This document concerns a cytidine deaminase from bacteria. All structures and all effects on binding described here were computed by a structure prediction model that scores the interface; none were measured. Residues are numbered sequentially along each chain.

Target sequence: MMDTKALIQETLDLRQKAYAIYSNFHVGAILVTEDDQKYKGVNIEISSYGLTICAERLAVFKARADGIEKFKAIFIASDSEKITSPCGACRQVLWELAGDIDVFMINRHGEYKKMKMSQLLPVGFDRSFL
Starting nanobody: QVQLVESGGGLVQAGGSLRLSCAVSGRTFSLAGLGWFRQAPGKEREFVAGIEVLDGRTYVADSAKGRFTISRDNAKNSVYLQMDSLKPEDTALYYCAASEFGSPNGIFDPEKYDYWGQGTQVTVSS

The predicted pose of the binder on its target:
């Protein structure tokens, strides 16, 4: 059984590893596999804005590079006072590579909301629309 | 988009038992907390018992500890409050409540709950 409270705190702590020198806005993400392995990501900013990688994408790309394809949850913590959701690009990547997993969105105070990935992407893009 | 409907209230003599039920319907996946609160006439609504949905951990107010038990049946989408050794001071309108947000100590705070039932009356006679 996943220790949700420990993962929330671990994701909050992970923010301090972000390379966020341009925005000063730190995000940590922990992607949990079906076998309870953890893949961590932080936002890494580059001055060319389009080359910046978000915490969520970094986490899922690292897992995919290791050949892991089955996931159950992602925890995303930021410096925000409000509970915020992944941006549209990150939602699409998570949907395609991780599927309908649980998404825990955590603010700077440890308050959280849990949603399914399908709730964050109201009309999921898949091959049925091609 | 979440609805809560309480039942099981009534008149009972001191020392007796009641089991309150709360039917939870609608979009329930995002619920993080479920609780029972009560309000006696002229008093503020107070915490009775709660469940953290994610880990199943339960909490019971000191005034009810050892006498009341909260439980959840996911298959029936129901929350229960088993009330034993009832006292006249337990007389109140009992509310079921649900929250979409998890927060430290939020289970105890009525302002952290997003959805409320209409309440069911419990009256304990001496």
């Amino acid at each position: 059984m996943m220790d949700t409270k420990a993962l929330i705190q671990e994701t909050l702590d992970l923010r301090q590893k972000a390379y966020a020198i341009y925005s000063n806005f730190h995000v940590g993400a922990i992607l949990v596999t079906e076998d309870d392995q953890k893949y961590k990501g932080v936002n890494i900013e580059i001055s060319s804005y389009g080359l910046t990688i978000c915490a969520e994408r970094l986490a899922v790309f690292k897992a995919r590079a290791d050949g892991i394809e089955k996931f159950k949850a992602i925890f995303i913590a930021s410096d925000s006072e409000k509970i915020t959701s992944p941006c549209g690009a990150c939602r699409q990547v998570l949907w395609e590579l991780a599927g309908d997993i649980d998404v825990f969105m955590i603010n700077r105070h440890g308050e959280y909301k849990k949603m399914k990935m399908s709730q964050l992407l109201p009309v999921g893009f898949d091959r049925s629309f091609l | 988009q979440v609805q809560l409907v309480e039942s099981g209230g009534g008149l009972v003599q001191a020392g007796g038992s009641l089991r309150l039920s709360c039917a939870v319907s609608g979009r329930t996946f995002s619920l993080a907390g479920l609780g029972w609160f009560r309000q006696a006439p002229g008093k503020e609504r107070e915490f009775v018992a709660g469940i953290e949905v994610l880990d199943g951990r339960t909490y019971v107010a000191d005034s009810a500890k050892g006498r009341f038990t909260i439980s959840r049946d996911n298959a029936k989408n129901s929350v229960y409050l088993q009330m034993d050794s009832l006292k006249p001071e337990d007389t109140a309108l009992y509310y079921c409540a649900a929250s979409e947000f998890g927060s430290p100590n939020g289970i105890f705070d009525p302002e952290k709950y997003d959805y409320w039932g209409q309440g069911t009356q419990v009256t304990v006679s001496s």

## Variant 1: D55Y

The first substitution replaces Asp55, in CDR2 of the binder, with tyrosine. An acidic side chain gives way to a large aromatic one. In the starting design, the model does not settle on a placement for Asp55, so its contacts are unknown.

The substitution is predicted to impair binding, and the starting design stays the template. Tyr55 has no dependable placement either, so the contacts offer no explanation.

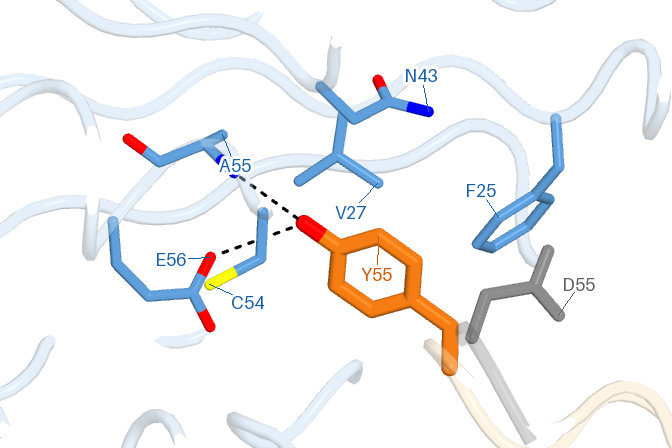
D55Y, with the old side chain in gray, the new one in orange and target residues, including Phe25, Asn43 and Glu56, in blue. Only one of the repeated predictions is pictured each time, with dashes for its possible hydrogen bonds; the discussion ignores those that don't recur across predictions.

## Variant 2: L54F/D55Y

Here D55Y is paired with a change at its CDR2 neighbor, Leu54 to phenylalanine. Neither original residue has a reliably placed contact in the template.

Predicted affinity rises, and both substitutions are carried forward. Phe54 now sits against the target's Lys72, Ala73, Asp102 and Phe104, while Tyr55 lies against Met2, Asp3, Thr4 and Leu7 and hydrogen-bonds to Asp36. Since D55Y alone does not help, Phe54 appears necessary to the gain, probably because its ring suits a partly nonpolar patch.

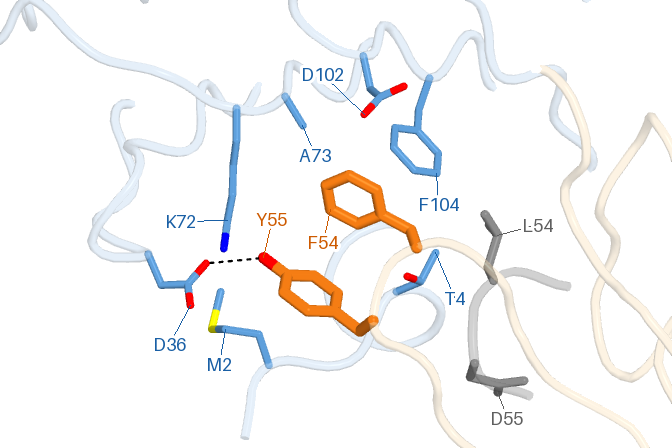
L54F/D55Y, with target residues Met2, Thr4, Asp36, Lys72, Ala73, Asp102 and Phe104.

## Variant 3: F101I

Phe101, in CDR3, rests on the target's Ile83 and Lys113. Isoleucine keeps the position nonpolar but swaps a flat ring for a smaller, branched side chain.

Predicted binding is far stronger, and Ile101 joins the template. It touches the same two target residues, and Tyr55 gains packing against Asp36. These contacts hardly account for so large a change; a better fit of the smaller side chain is one possible reason.

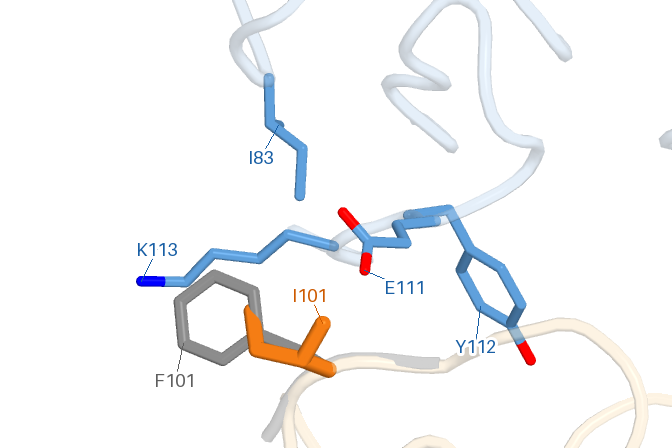
F101I, with target residues Ile83, Glu111, Tyr112 and Lys113.

## Variant 4: F29E/I101E

This variant places glutamate at two nonpolar positions. Phe29, in CDR1, hydrogen-bonds through its backbone to the target's Lys114, and its side chain lies against Lys116 and Gln119. Ile101 covers Ile83 and Lys113.

Predicted affinity falls sharply, and the template is unchanged. Neither glutamate is placed with confidence. Lysines near both sites might seem to invite acidic groups, but losing two nonpolar side chains probably costs more. The two effects cannot be separated.

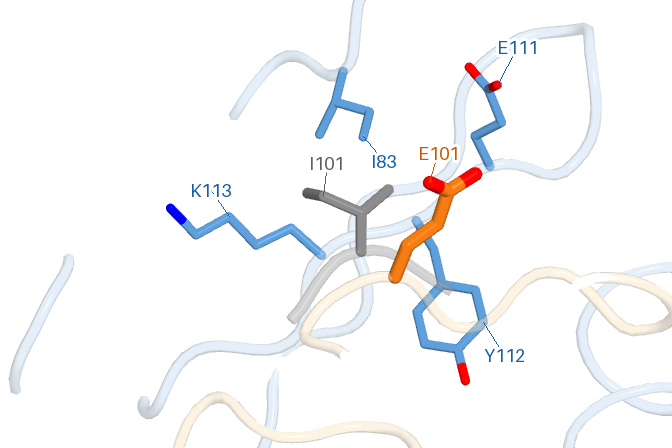
I101E, laid onto the earlier design's pose, with target residues Ile83, Glu111, Tyr112 and Lys113.

## Variant 5: F29D/Y55F

Phe29 becomes aspartate, and Tyr55 becomes phenylalanine, which differs from tyrosine only in lacking the hydroxyl. In the template, Tyr55 touches the target's Met2, Asp3, Thr4, Leu7, Asp36 and Lys72, and hydrogen-bonds to Asp36.

The pair is predicted to weaken binding greatly, so neither change is kept. Asp29 hydrogen-bonds to Gln119 but loses the contacts with Lys114 and Lys116. Phe55 keeps Met2, Asp3, Thr4 and Leu7 but loses Asp36 and Lys72, and Phe54 also leaves Lys72. The missing hydroxyl likely explains the lost hydrogen bond, though not how much of the decline it causes.

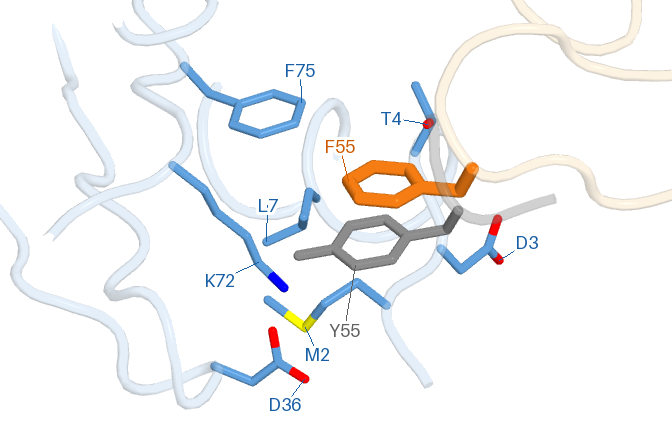
Y55F, with target residues Met2, Asp3, Thr4, Leu7, Asp36, Lys72 and Phe75.

## Variant 6: S103K

Ser103, in CDR3, makes only light contact with the target's Gly110, Glu111 and Tyr112. Lysine is much longer and brings a positive charge close to Glu111.

Predicted binding is much weaker, and Ser103 remains. Lys103 has no reliable placement, so any attraction to Glu111 does not show up as a benefit. The extra bulk may be hard to fit here.

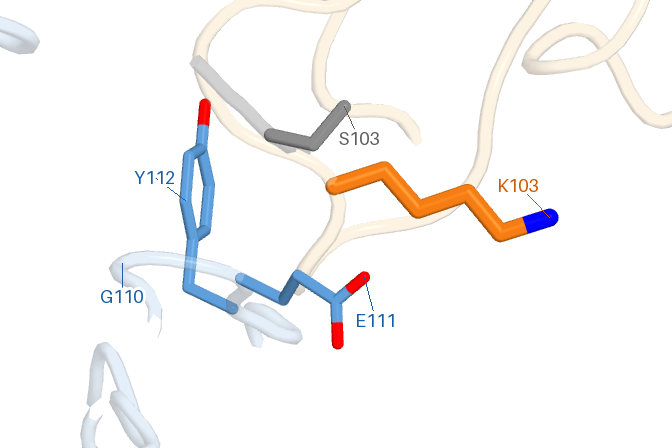
S103K, laid onto the earlier design's pose, with target residues Gly110, Glu111 and Tyr112.

## Variant 7: S103N

The same serine is now replaced by asparagine, which is polar and uncharged, and larger than serine but shorter than lysine.

This substitution is also predicted to impair binding severely, and the template stands. Asn103 is not confidently placed. As both replacements are larger than serine, limited space is a reasonable inference, though no modelled clash confirms it.

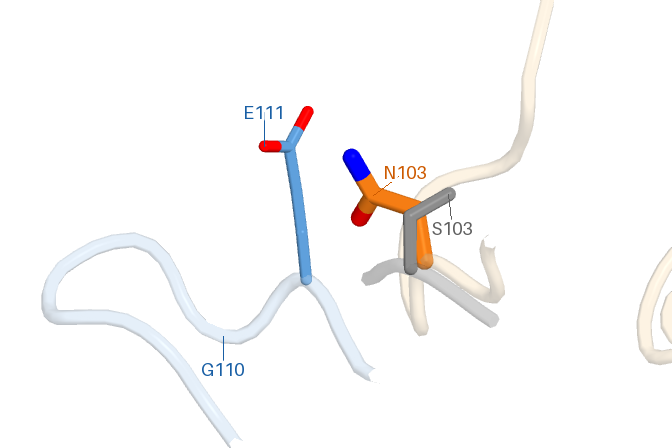
S103N, with target residues Gly110 and Glu111.

## Variant 8: E52T

Glu52, in CDR2, packs against the target's Thr4 and hydrogen-bonds to it. Threonine is shorter and uncharged but can still form hydrogen bonds.

Predicted affinity decreases greatly, and Glu52 is retained. The model finds no dependable position for Thr52. The shorter side chain probably cannot replace glutamate's contact with Thr4.

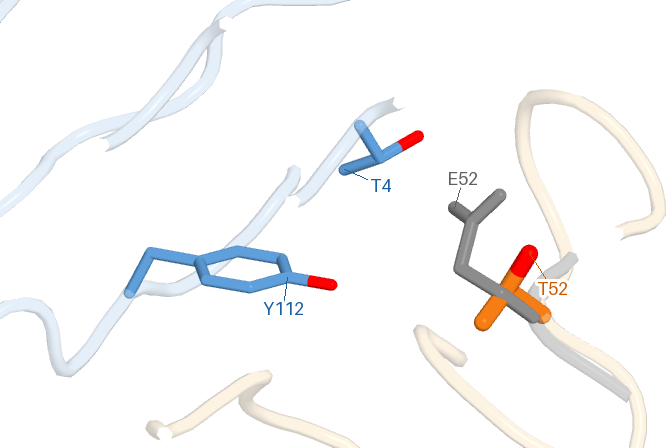
E52T, laid onto the earlier design's pose, with target residues Thr4 and Tyr112.

## Variant 9: F29L/I101G

Phe29 becomes leucine, which is nonpolar but not aromatic, and Ile101 becomes glycine, which has no side chain. The template residues touch Lys114, Lys116 and Gln119 at position 29, and Ile83 and Lys113 at position 101.

Predicted binding is far weaker, and the template does not change. Neither new residue is confidently placed. Glycine necessarily gives up the side-chain packing of Ile101, but the share due to Leu29 remains unknown.

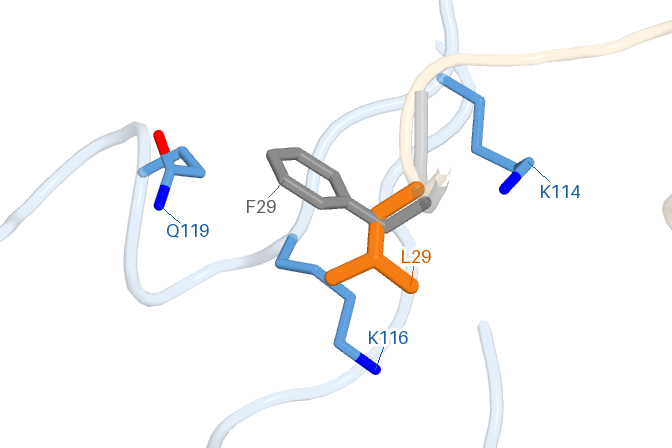
F29L, laid onto the earlier design's pose, with target residues Lys114, Lys116 and Gln119.

## Variant 10: E52A/N105S

Glu52 is changed again, this time to alanine, together with Asn105 to serine in CDR3. Glu52 holds Thr4 as before, and Asn105 hydrogen-bonds to the target's Lys5.

The pair is predicted to weaken binding by a wide margin, and both original residues stay. Neither replacement has a trustworthy placement. Alanine cannot form the side-chain hydrogen bond available to glutamate, a likely part of the loss, but the effect of N105S is not isolated.

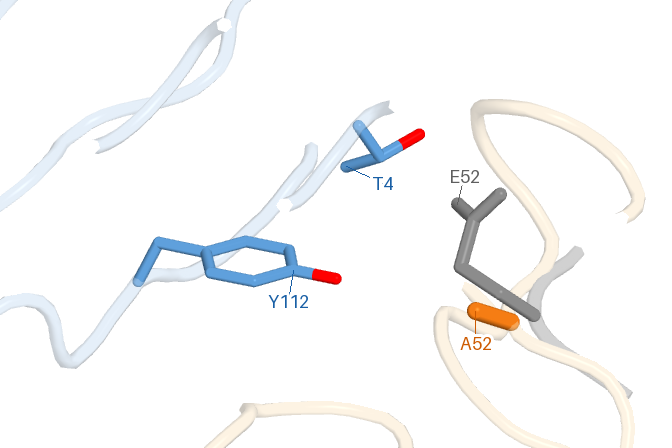
E52A, laid onto the earlier design's pose, with target residues Thr4 and Tyr112.

## Variant 11: Y55D

Tyr55 returns to the aspartate of the starting design, now with Phe54 and Ile101 in place. The tyrosine spans Met2, Asp3, Thr4, Leu7, Asp36 and Lys72.

Predicted affinity falls, though less drastically than in the preceding variants, and Tyr55 stays. Asp55 keeps only Thr4 and lies near Asp3, where like charges probably repel. The surroundings shift too: Glu52 loses Thr4, Arg57 comes close to the target's Lys5, and Phe54 trades Lys72 for Tyr112 and Lys114.

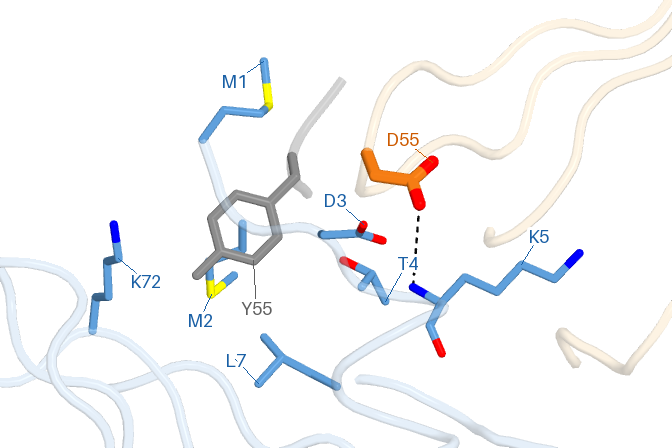
Y55D, with target residues Met1, Met2, Asp3, Thr4, Lys5, Leu7 and Lys72.

## Variant 12: A32V

Ala32, in CDR1, packs against the target's Tyr112. Valine is also nonpolar, but slightly larger.

The substitution is predicted to improve binding, and Val32 enters the template. It keeps Tyr112 and adds Lys114, while Ile101 loses its contact with Ile83. The larger nonpolar surface probably outweighs that loss.

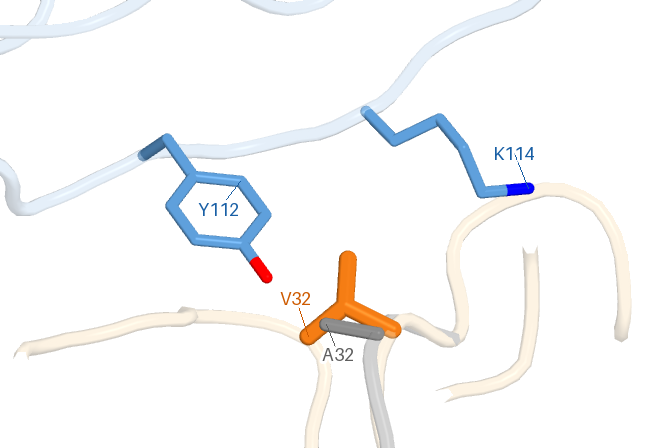
A32V, with target residues Tyr112 and Lys114.

## Variant 13: I101F/P104G

Ile101, which now touches Lys113, reverts to phenylalanine. Pro104, which packs on the target's Gly110, becomes glycine.

Predicted binding is much weaker, and neither change is adopted. Both new residues lack a confident placement. The result agrees with the earlier preference for isoleucine over phenylalanine, but glycine may also contribute by making the loop more flexible.

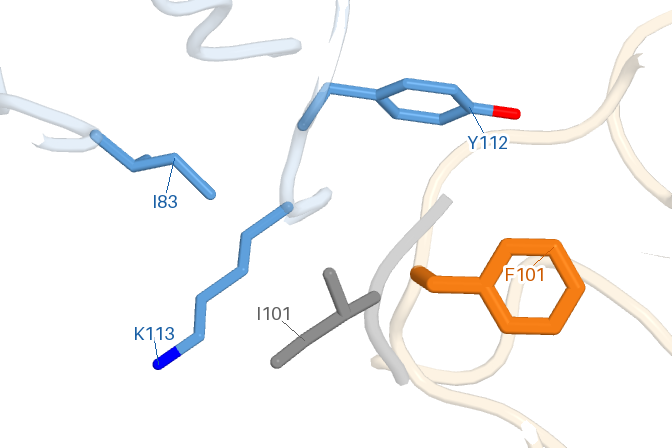
I101F, laid onto the earlier design's pose, with target residues Ile83, Tyr112 and Lys113.

## Variant 14: V32D

Val32, which lies against Tyr112 and Lys114, becomes aspartate, similar in size but negatively charged.

Predicted affinity drops steeply, and valine remains. Asp32 has no settled position, so no pairing with Lys114 can be claimed. Loss of nonpolar packing is the likelier reason.

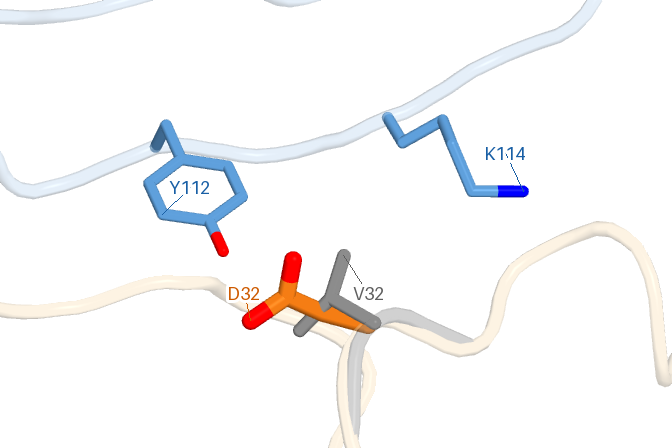
V32D, laid onto the earlier design's pose, with target residues Tyr112 and Lys114.

## Variant 15: Y55L

Leucine replaces Tyr55, keeping a nonpolar side chain but removing both the ring and the hydroxyl that accompany the Asp36 hydrogen bond.

This is predicted to impair binding badly, and the template is kept. Leu55 reaches only Met2 and Asp3. Phe29 also loses Lys114 and Lys116, and the binder's Val32 loses Lys114. A smaller side chain without a polar group probably cannot cover what tyrosine does.

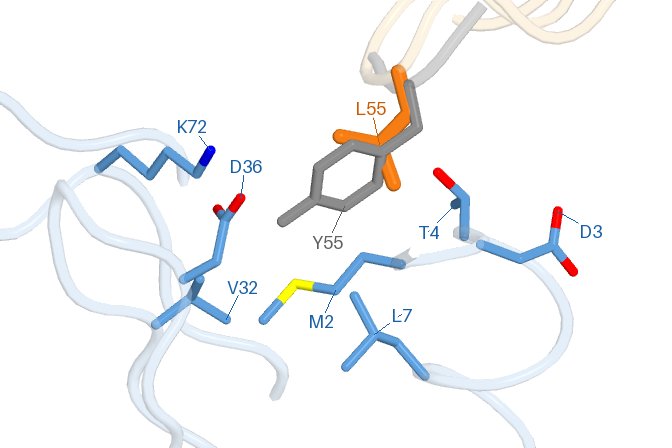
Y55L, with target residues Met2, Asp3, Thr4, Leu7, Val32, Asp36 and Lys72.

## Variant 16: F29M/Y55H

Phe29 becomes methionine, nonpolar but flexible, and Tyr55 becomes histidine, a smaller and more polar ring. The template residues make the contacts already described.

Predicted binding is again far weaker, and both substitutions are dropped. Neither residue is placed with confidence, so the contacts cannot show which change matters more. Histidine's smaller ring may cover less of the surface.

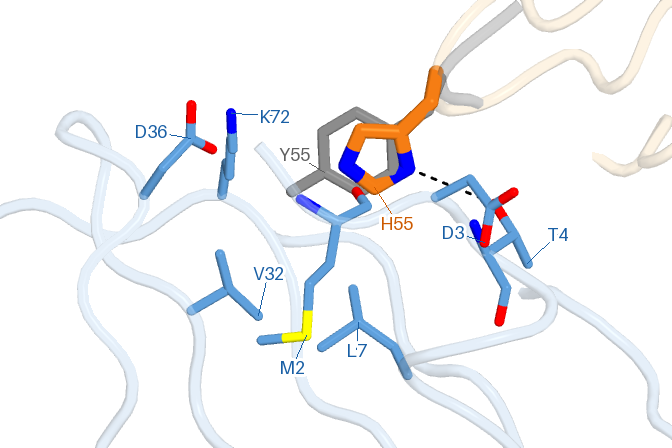
Y55H, with target residues Met2, Asp3, Thr4, Leu7, Val32, Asp36 and Lys72.

## Variant 17: R27P/Y55K

Arg27, in CDR1, has no steady contact with the target and becomes proline. Tyr55 becomes lysine, whose positive charge might appear suited to Asp3 and Asp36.

Predicted affinity declines heavily, and the template stands. Neither new residue has a reliable placement. Lysine lacks the aromatic ring, a plausible cost, but the effect of R27P cannot be separated.

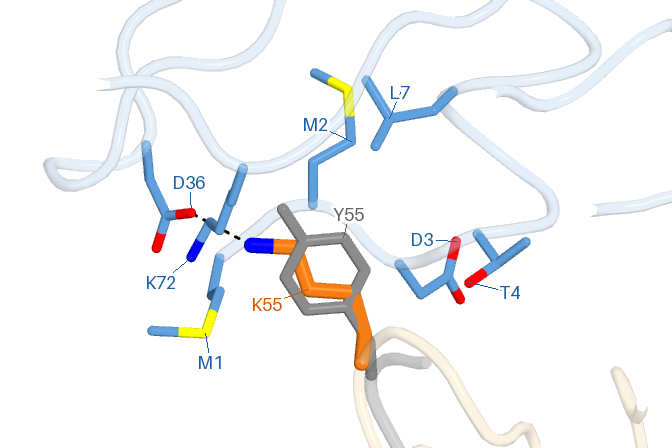
Y55K, with target residues Met1, Met2, Asp3, Thr4, Leu7, Asp36 and Lys72.

## The resulting design

The best design combines A32V, L54F, D55Y and F101I, and is predicted to bind far more strongly than the starting nanobody.

Final nanobody: QVQLVESGGGLVQAGGSLRLSCAVSGRTFSLVGLGWFRQAPGKEREFVAGIEVFYGRTYVADSAKGRFTISRDNAKNSVYLQMDSLKPEDTALYYCAASEIGSPNGIFDPEKYDYWGQGTQVTVSS

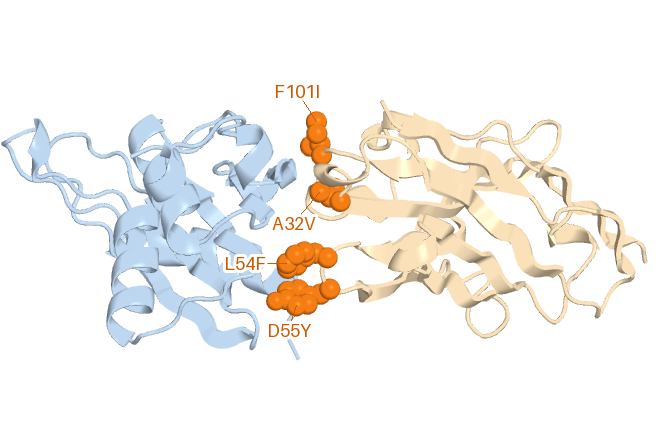
The whole complex, with the target in pale blue, the binder in pale orange and the side chains that differ from the start as orange spheres.

## What this target wants from a binder

The predictions favor a CDR2 centered on Phe54 and Tyr55. Position 54 wants an aromatic side chain against Lys72, Ala73, Asp102 and Phe104. Position 55 wants tyrosine, which combines a broad ring with a hydrogen bond to Asp36. Aspartate and leucine fare worse there on their own, while phenylalanine, histidine and lysine fail only alongside other changes. Tyrosine does not help without Phe54. Nearby, Glu52 is best kept for Thr4, and Arg57 forms a modelled salt bridge with Asp3.

In CDR1, position 32 favors a modest nonpolar side chain against Tyr112 and Lys114; valine improves on alanine, and aspartate is to be avoided. Phe29 is worth keeping, but every replacement was paired with another, so its own importance is unproven.

In CDR3, position 101 favors isoleucine over phenylalanine; glutamate and glycine also look poor, though only in pairs. Ser103 should stay small, since both larger polar replacements are predicted to be costly. Gly102 makes a backbone-to-backbone hydrogen bond with Tyr112, and Pro104 packs on Gly110. Changes at Pro104 and Asn105 were tried only in pairs, so caution there is sensible but not firmly supported.

Finally, the target's many lysines are not a simple invitation to add acidic groups: at positions 29, 32 and 101, the predictions favor nonpolar side chains even with lysines close by.